A phenylalanine on a loop marks one edge of this binding site on a DUF1830 domain-containing protein from Cyanobacteriota. Beside it lie strands carrying isoleucines, a cysteine and several polar and charged residues. The starting design was a helical minibinder of 65 residues. All structures and outcomes described here came from computed predictions, with no affinity ever measured.

Target sequence: MNLTLNQVISEGHTRILCWYLNNTGKVQIARITNIPNWYFERTVFPGERFLFEALPEAQLEVCRSAETGAIVCERILCDRLRVEELSTAD

Starting binder sequence: SDEREEIRAKIEEFQKMLDNGEDLEYALEGVEGLIEILEKSPDRNIELMLKLYNLYVELEKKIES

Here is the predicted structure of the unmutated complex.
């Protein structure tokens, strides 16, 4: 019984720094939807980028209008948006 | 019958102004006003916000031509 709560908690509870770029010609609304009591919502204009903190298991839901007028939403795991840590030669 | 339908009617009016190239600055001010109202509303609707923000972007483009 030693796949412990500790290991799961350590992997899933550290906030990471994330980066999102709206590389479309449409306005998007981004939200975190799968973390209880975590309230994040942001309007992202075409070409805009922003930094935000999230849990690695959080999903960023990004919604936009399709040409048909329907709302299209995609969910992106925030761990995939983690700011790449560039190691200098040190 | 509700406030959402009134807002949708205004959006259609502003969309026509954009499409015709008429009254663009009036339409932009109207869109900005609706955005401000909806951002403060607890009943904020993601569909309407997306429509208004996209109108804002297109109106600014056409004004700056």
């Amino acid at each position: 019984m030693n796949l412990t709560l500790n290991q799961v908690i350590s992997e899933g509870h550290t906030r990471i720094l994330c980066w999102y770029l709206n590389n479309t010609g449409k306005v998007q609304i981004a939200r975190i939807t799968n973390i209880p009591n975590w309230y994040f919502e942001r309007t992202v204009f075409p070409g805009e980028r922003f930094l935000f903190e999230a849990l690695p298991e959080a999903q960023l839901e990004v919604c936009r209008s399709a040409e048909t007028g329907a709302i299209v939403c995609e969910r992106i795991l925030c761990d995939r948006l983690r700011v790449e840590e560039l190691s200098t030669a040190d | 019958s509700d406030e959402r339908e009134e807002i949708r009617a205004k959006i259609e009016e502003f969309q026509k102004m954009l499409d015709n190239g008429e009254d663009l600055e009036y339409a932009l001010e109207g869109v900005e006003g609706l955005i401000e109202i909806l951002e403060k509303s607890p009943d904020r609707n993601i569909e309407l916000m997306l429509k208004l923000y996209n109108l804002y972007v297109e109106l600014e483009k056409k004004i700056e031509s």

In the starting model, the binder met the target mostly through helix 3. Its Leu50 sat against target Gln28, Ile29, Cys63, Arg64 and Ile71, while binder Ile46 touched target Ile29 and Cys63, and binder Glu47 lay against target Ile71. Further along, binder Tyr53 covered target Val27, Thr43 and the loop phenylalanine, Phe45. Binder Asn54 hydrogen-bonded to the backbone of Val27, and binder Val57 also reached Phe45. From the loop before this helix, Arg44 formed a salt bridge with target Glu41.

Each step made one replacement in the binder and was compared with the reference, meaning the best design up to that point.

## Step 1: Glu60 to lysine

Lysine in place of Glu60 was predicted to be tolerated, with essentially no change. Neither side chain made a lasting contact with the target from this spot late in helix 3, which probably explains why reversing the charge mattered so little. The starting design remained the reference.

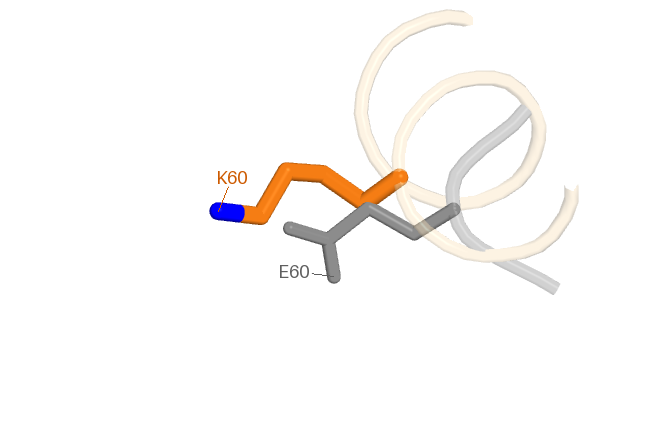
Lysine (orange) in place of binder Glu60 (gray), with no target residue, blue in the close-ups, near enough to be drawn. Dashes in these pictures mark polar contacts in a single prediction; the discussion ignores those that don't recur across predictions.

## Step 2: Met49 to arginine

With arginine in place of Met49, computed binding went up sharply. The methionine, on helix 3, had only grazed target Ile29, whereas the arginine rested properly against it. Binder Val57 also gained a contact with target Pro46.

Arginine has a hydrocarbon stem that can lie along a nonpolar residue while its charged tip stays near water or an acidic partner. That combination plausibly suited a surface offering both Ile29 and Glu41. Arg49 was carried forward in the new reference.

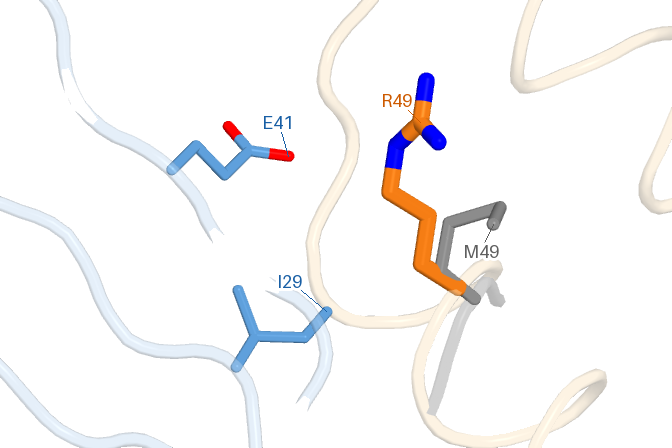
Arginine in place of binder Met49, shown with target Ile29 and Glu41.

## Step 3: Leu50 to tyrosine

Tyrosine in place of Leu50 was predicted to be severely damaging. In the reference, this leucine occupied the middle of the interface, among target Val27, Gln28, Ile29, Cys63, Arg64 and Ile71. With tyrosine, the binder could not be placed reliably on the target, so there were no new contacts to interpret. A likely reason is that the long, rigid ring and its hydroxyl did not fit the space leucine had filled. Leu50 stayed.

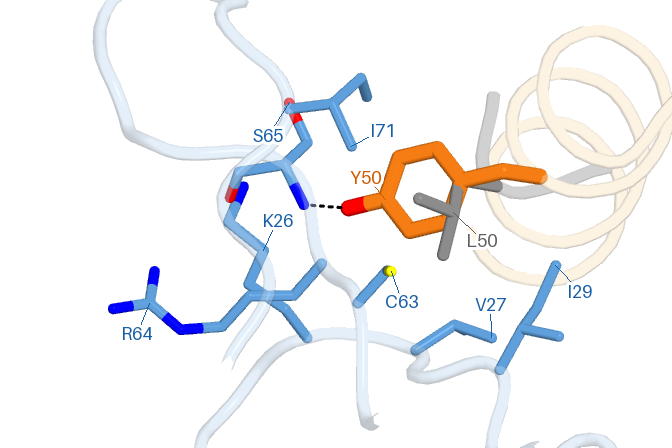
Tyrosine in place of binder Leu50, with target residues including Val27, Ile29, Cys63, Arg64 and Ile71.

## Step 4: Ile46 to glutamine

The design with glutamine in place of Ile46 was predicted to bind worse. Near the start of helix 3, the isoleucine had leaned on target Arg31 and Cys63 in the reference, and glutamine lay against Ile29 instead. A polar amide is costly to remove from water without a hydrogen-bond partner, so it may have been a poorer match here than a hydrocarbon. The replacement was dropped.

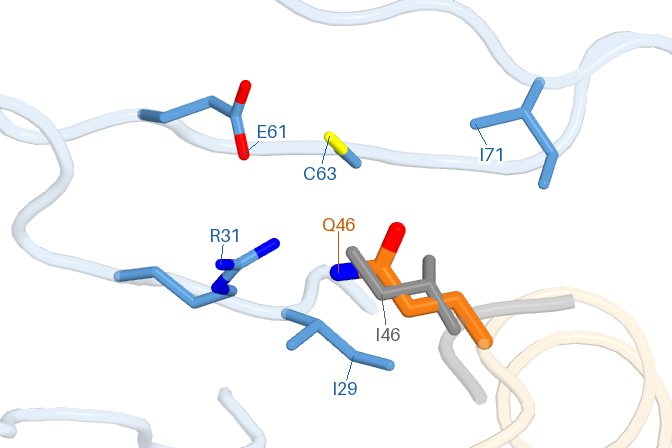
Glutamine in place of binder Ile46, near target Ile29, Arg31, Glu61, Cys63 and Ile71.

## Step 5: Ile46 to glycine

Computed binding went down steeply with glycine in place of Ile46. The contacts with target Arg31 and Cys63 gave way to a faint brush with Ile29, and binder Val57 lost target Pro46. Glycine offers no side chain to bury and also tends to loosen helices. Either effect could explain why it cost more than glutamine had, and the reference kept its isoleucine.

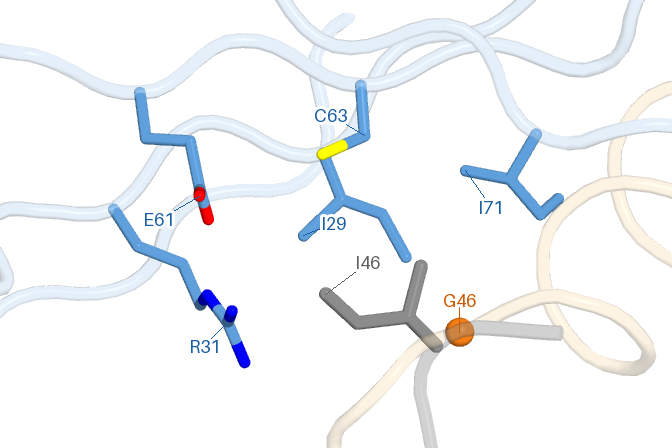
Glycine in place of binder Ile46, near target Ile29, Arg31, Glu61, Cys63 and Ile71.

## Step 6: Glu36 to lysine

Lysine in place of Glu36 was predicted to be damaging. This helix 2 position had no consistent contact with the target before or after, so the contacts did not explain the result. The reversal might have disturbed charge interactions within the binder or at longer range with the target. Glu36 was retained.

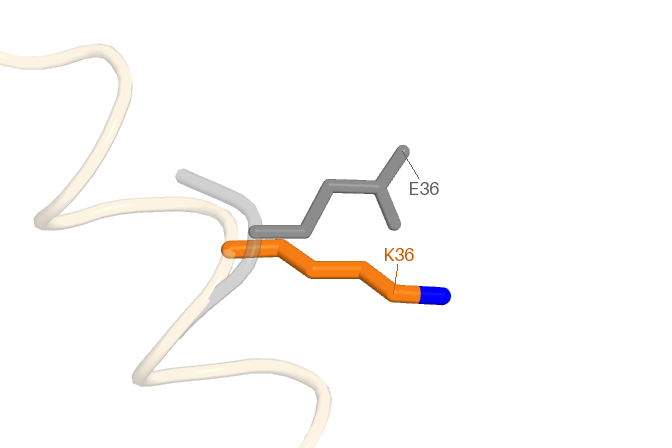
Lysine in place of binder Glu36, with no target residue close enough to appear.

## Step 7: Asn54 to tyrosine

With tyrosine in place of Asn54, the binder was predicted to bind worse. The asparagine had nestled against target Val27 and hydrogen-bonded to its backbone. Tyrosine gave up both interactions and reached target Glu67. Although binder Ile46 picked up target Ile29, Leu50 lost target Val27, and Val57 lost target Phe45 and Pro46.

The pattern suggested that the large ring had both removed a polar anchor and eased this end of helix 3 away from the target loops. The reference was unchanged.

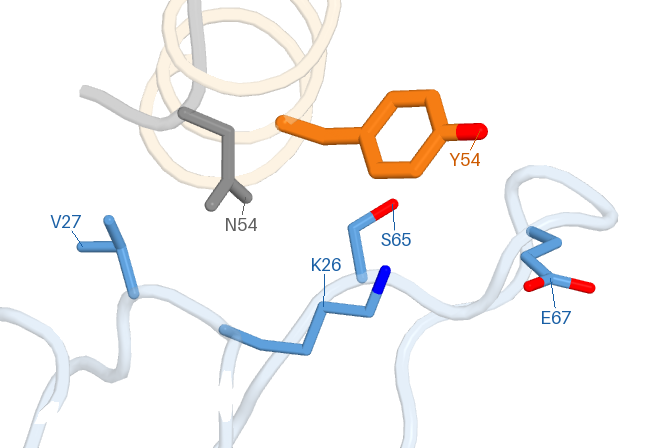
Tyrosine in place of binder Asn54, alongside target Lys26, Val27, Ser65 and Glu67.

## Step 8: Val57 to methionine

Methionine in place of Val57 sent computed binding far down. From the later part of helix 3, valine had touched both target Phe45 and Pro46, but methionine held only Pro46. Since both side chains are nonpolar, shape was the likelier issue: a compact, branched valine could sit against the phenylalanine ring where a longer, flexible chain apparently could not. Val57 was kept.

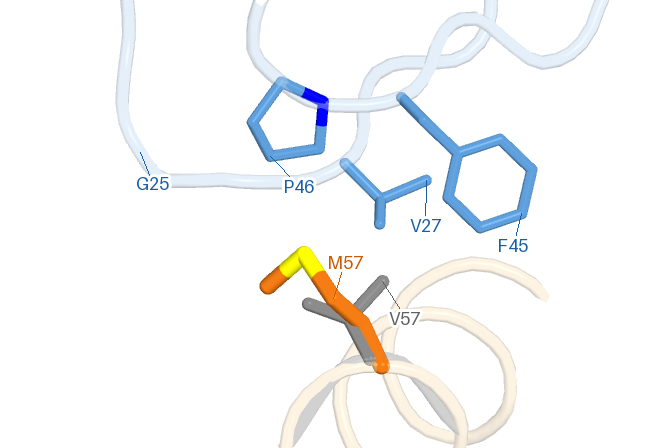
Methionine in place of binder Val57, with target Gly25, Val27, Phe45 and Pro46.

## Step 9: Asn54 to methionine

A binder carrying methionine in place of Asn54 was predicted to bind much worse. Methionine merely skimmed target Val27, the backbone hydrogen bond was gone, and binder Val57 again parted from target Pro46.

Both replacements at this position had now lost the same hydrogen bond and lowered computed binding. That pointed to a need for a short polar side chain facing the target backbone, although added bulk may also have contributed. Asn54 remained.

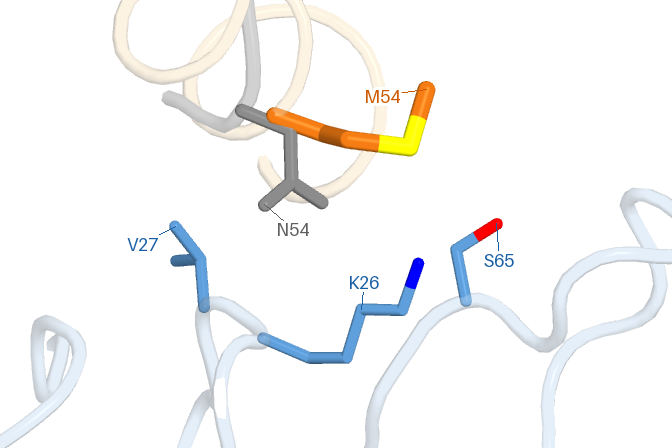
Methionine in place of binder Asn54, beside target Lys26, Val27 and Ser65.

## Step 10: Arg49 to asparagine

Asparagine in place of Arg49 was predicted to be highly damaging. The shorter side chain hardly reached target Ile29, and binder Ile46 traded target Arg31 for Ile29. Like the original methionine, asparagine lacked both a firm contact with Ile29 and a positive charge, so these variants could not separate the value of the two. The reference kept Arg49.

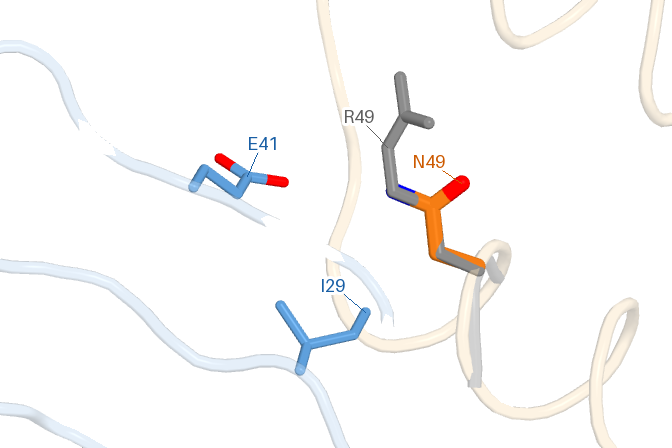
Asparagine in place of binder Arg49, shown with target Ile29 and Glu41.

## Step 11: Arg44 to isoleucine

With isoleucine in place of Arg44, computed binding went down by a wide margin. The loop arginine had formed a salt bridge with target Glu41, while isoleucine found no stable partner on the target. Binder Ile46 also lost target Arg31, and Leu50 lost target Val27. The charge pair therefore seemed to help seat the neighbouring helix as well as supplying its own attraction. Arg44 stayed.

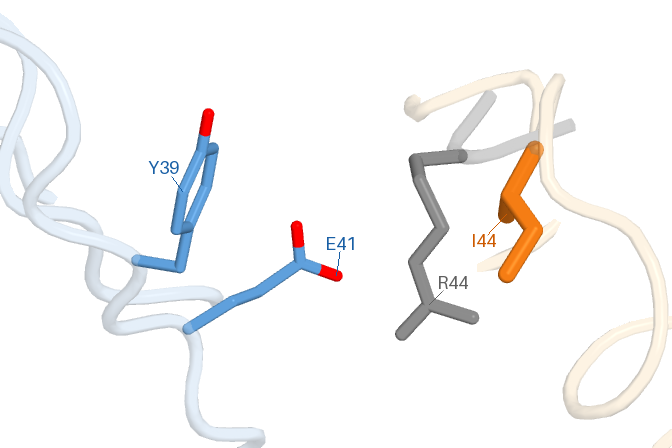
Isoleucine in place of binder Arg44, near target Tyr39 and Glu41.

## Step 12: Leu50 to isoleucine

The variant with isoleucine in place of Leu50 was predicted to bind worse. It preserved the contacts with target Ile29, Cys63, Arg64 and Ile71 and added Ser65, but let go of Val27 and Gln28.

The two side chains have the same atoms, with isoleucine branching closer to the backbone. Taken with the larger penalty for tyrosine, this suggested a spot sensitive to shape as well as size. Leucine was retained.

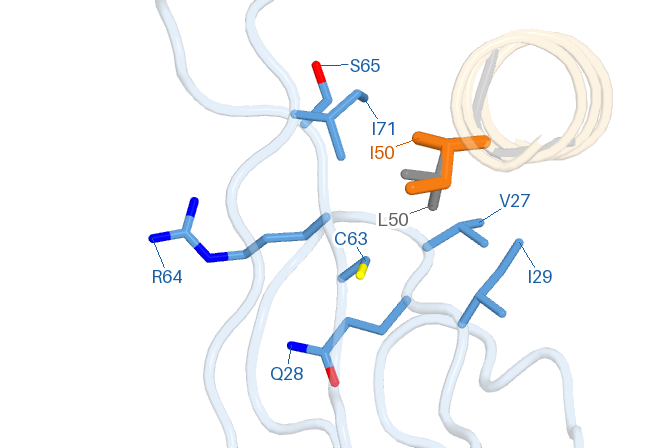
Isoleucine in place of binder Leu50, among target Val27, Gln28, Ile29, Cys63, Arg64, Ser65 and Ile71.

## Step 13: Leu34 to tyrosine

Tyrosine in place of Leu34 was predicted to be advantageous. Neither residue made a persistent contact with the target from this helix 2 position, but the interface changed elsewhere. Binder Tyr56 came to rest on target Phe45, binder Ile46 drew back from target Cys63, and binder Glu39 came close to target Glu41, a potentially repulsive pairing.

The effect was presumably indirect. The larger ring may have adjusted how the helices sat together, with the added aromatic contact at Phe45 outweighing the costs. The design with both Tyr34 and Arg49 became the reference.

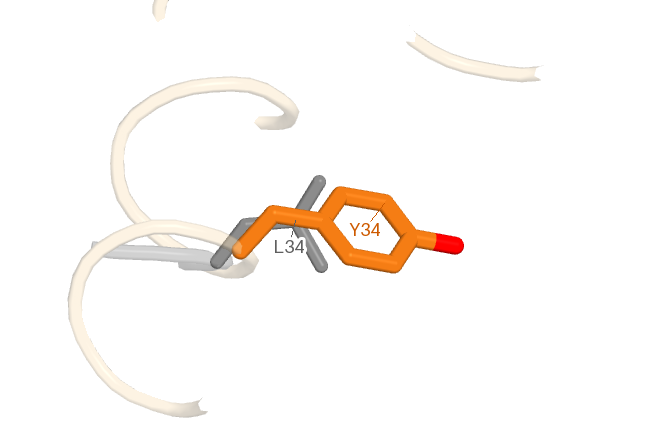
Tyrosine in place of binder Leu34, with no target residue near enough to be shown.

## Step 14: Ile46 to methionine

Computed binding held about level with methionine in place of Ile46. In the updated reference, isoleucine only lightly touched target Ile29, Arg31 and Cys63, and methionine made fuller contact with each. The closer fit may have been offset by the cost of ordering a flexible chain.

Unlike glutamine and glycine, which were tried on the earlier reference, methionine preserved nonpolar bulk, and that appeared to be enough. It was not carried forward.

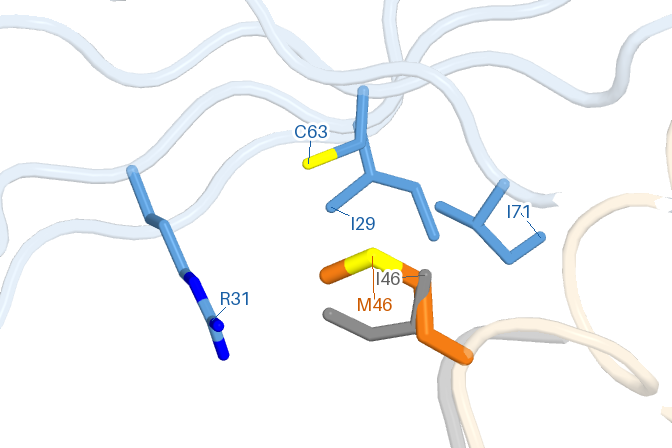
Methionine in place of binder Ile46, with target Ile29, Arg31, Cys63 and Ile71.

## Step 15: Glu47 to asparagine

For asparagine in place of Glu47, computed binding went down. Both residues lay against target Ile71, so the contacts offered no clear explanation. Losing the negative charge may have mattered, as may asparagine's weaker tendency to form a helix. Glu47 was kept.

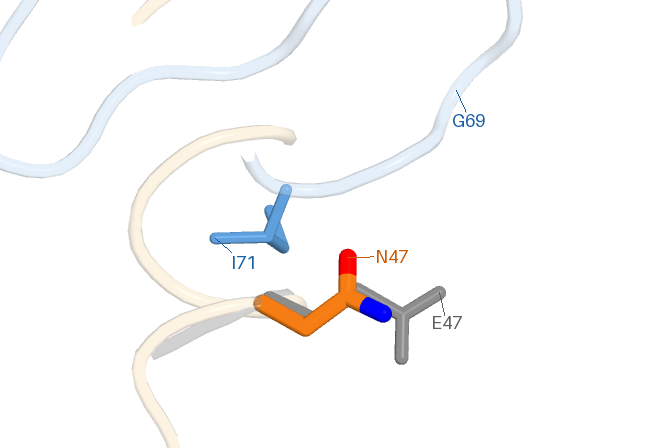
Asparagine in place of binder Glu47, next to target Gly69 and Ile71.

## Step 16: Asp19 to asparagine

Asparagine in place of Asp19 was predicted to be tolerated, bringing no real gain or loss. The position lay on helix 1, where neither residue engaged the target, and exchanging an acid for an amide of similar size probably disturbed little. The reference stood.

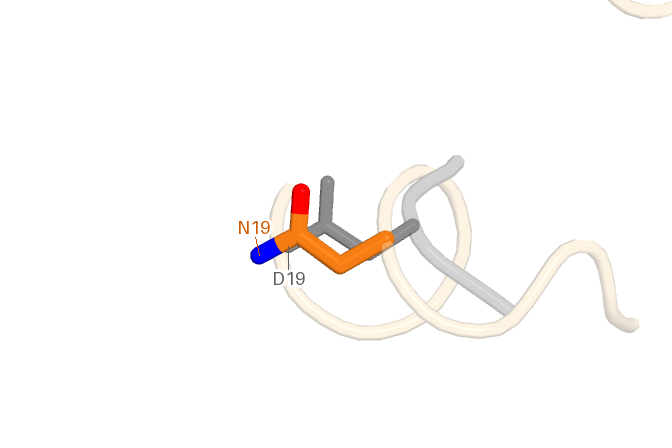
Asparagine in place of binder Asp19, with no target residue within drawing range.

## The resulting design and what the target favored

The best design overall carried tyrosine in place of Leu34 and arginine in place of Met49. It was predicted to bind far better than the starting design, and its interface was modelled with confidence. In that model, binder Arg49 both lay along target Ile29 and joined Arg44 in salt-bridging to target Glu41.

Final binder sequence: SDEREEIRAKIEEFQKMLDNGEDLEYALEGVEGYIEILEKSPDRNIELRLKLYNLYVELEKKIES

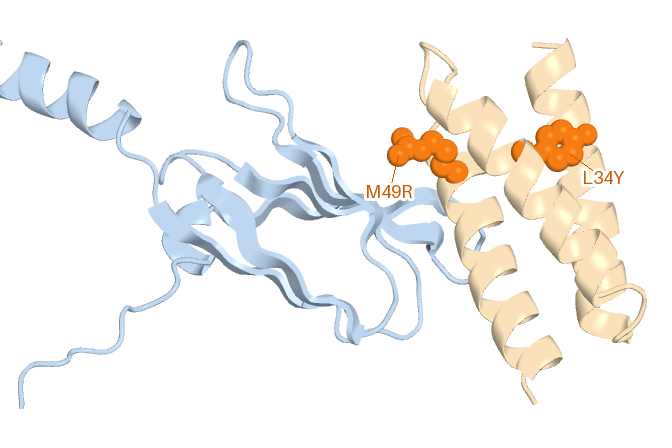
The whole final complex, with the target in pale blue, the binder in pale orange, and the changed side chains, Tyr34 and Arg49, as orange spheres.

The predictions favored a helix presenting closely fitted side chains across the target's strands and adjoining loops. Binder position 50 did best with leucine, between target Val27, Ile29, Cys63 and Ile71, and position 57 with a compact valine against target Phe45 and Pro46. Binder Tyr53 and Tyr56 also covered Phe45, though neither was varied. Position 46 needed nonpolar bulk and accepted isoleucine or methionine.

Around that core, the predictions favored asparagine at binder position 54 for the backbone of target Val27, arginines at 44 and 49 facing target Glu41, and glutamate at 47 beside target Ile71. Helix 2 mattered indirectly, with tyrosine preferred at 34 and glutamate at 36.

On the same computed evidence, the replacements to avoid were a larger or differently branched residue at 50, a long flexible one at 57, glycine or a polar amide at 46, asparagine at 47 and lysine at 36, along with any that gave up the hydrogen bond at 54 or either arginine.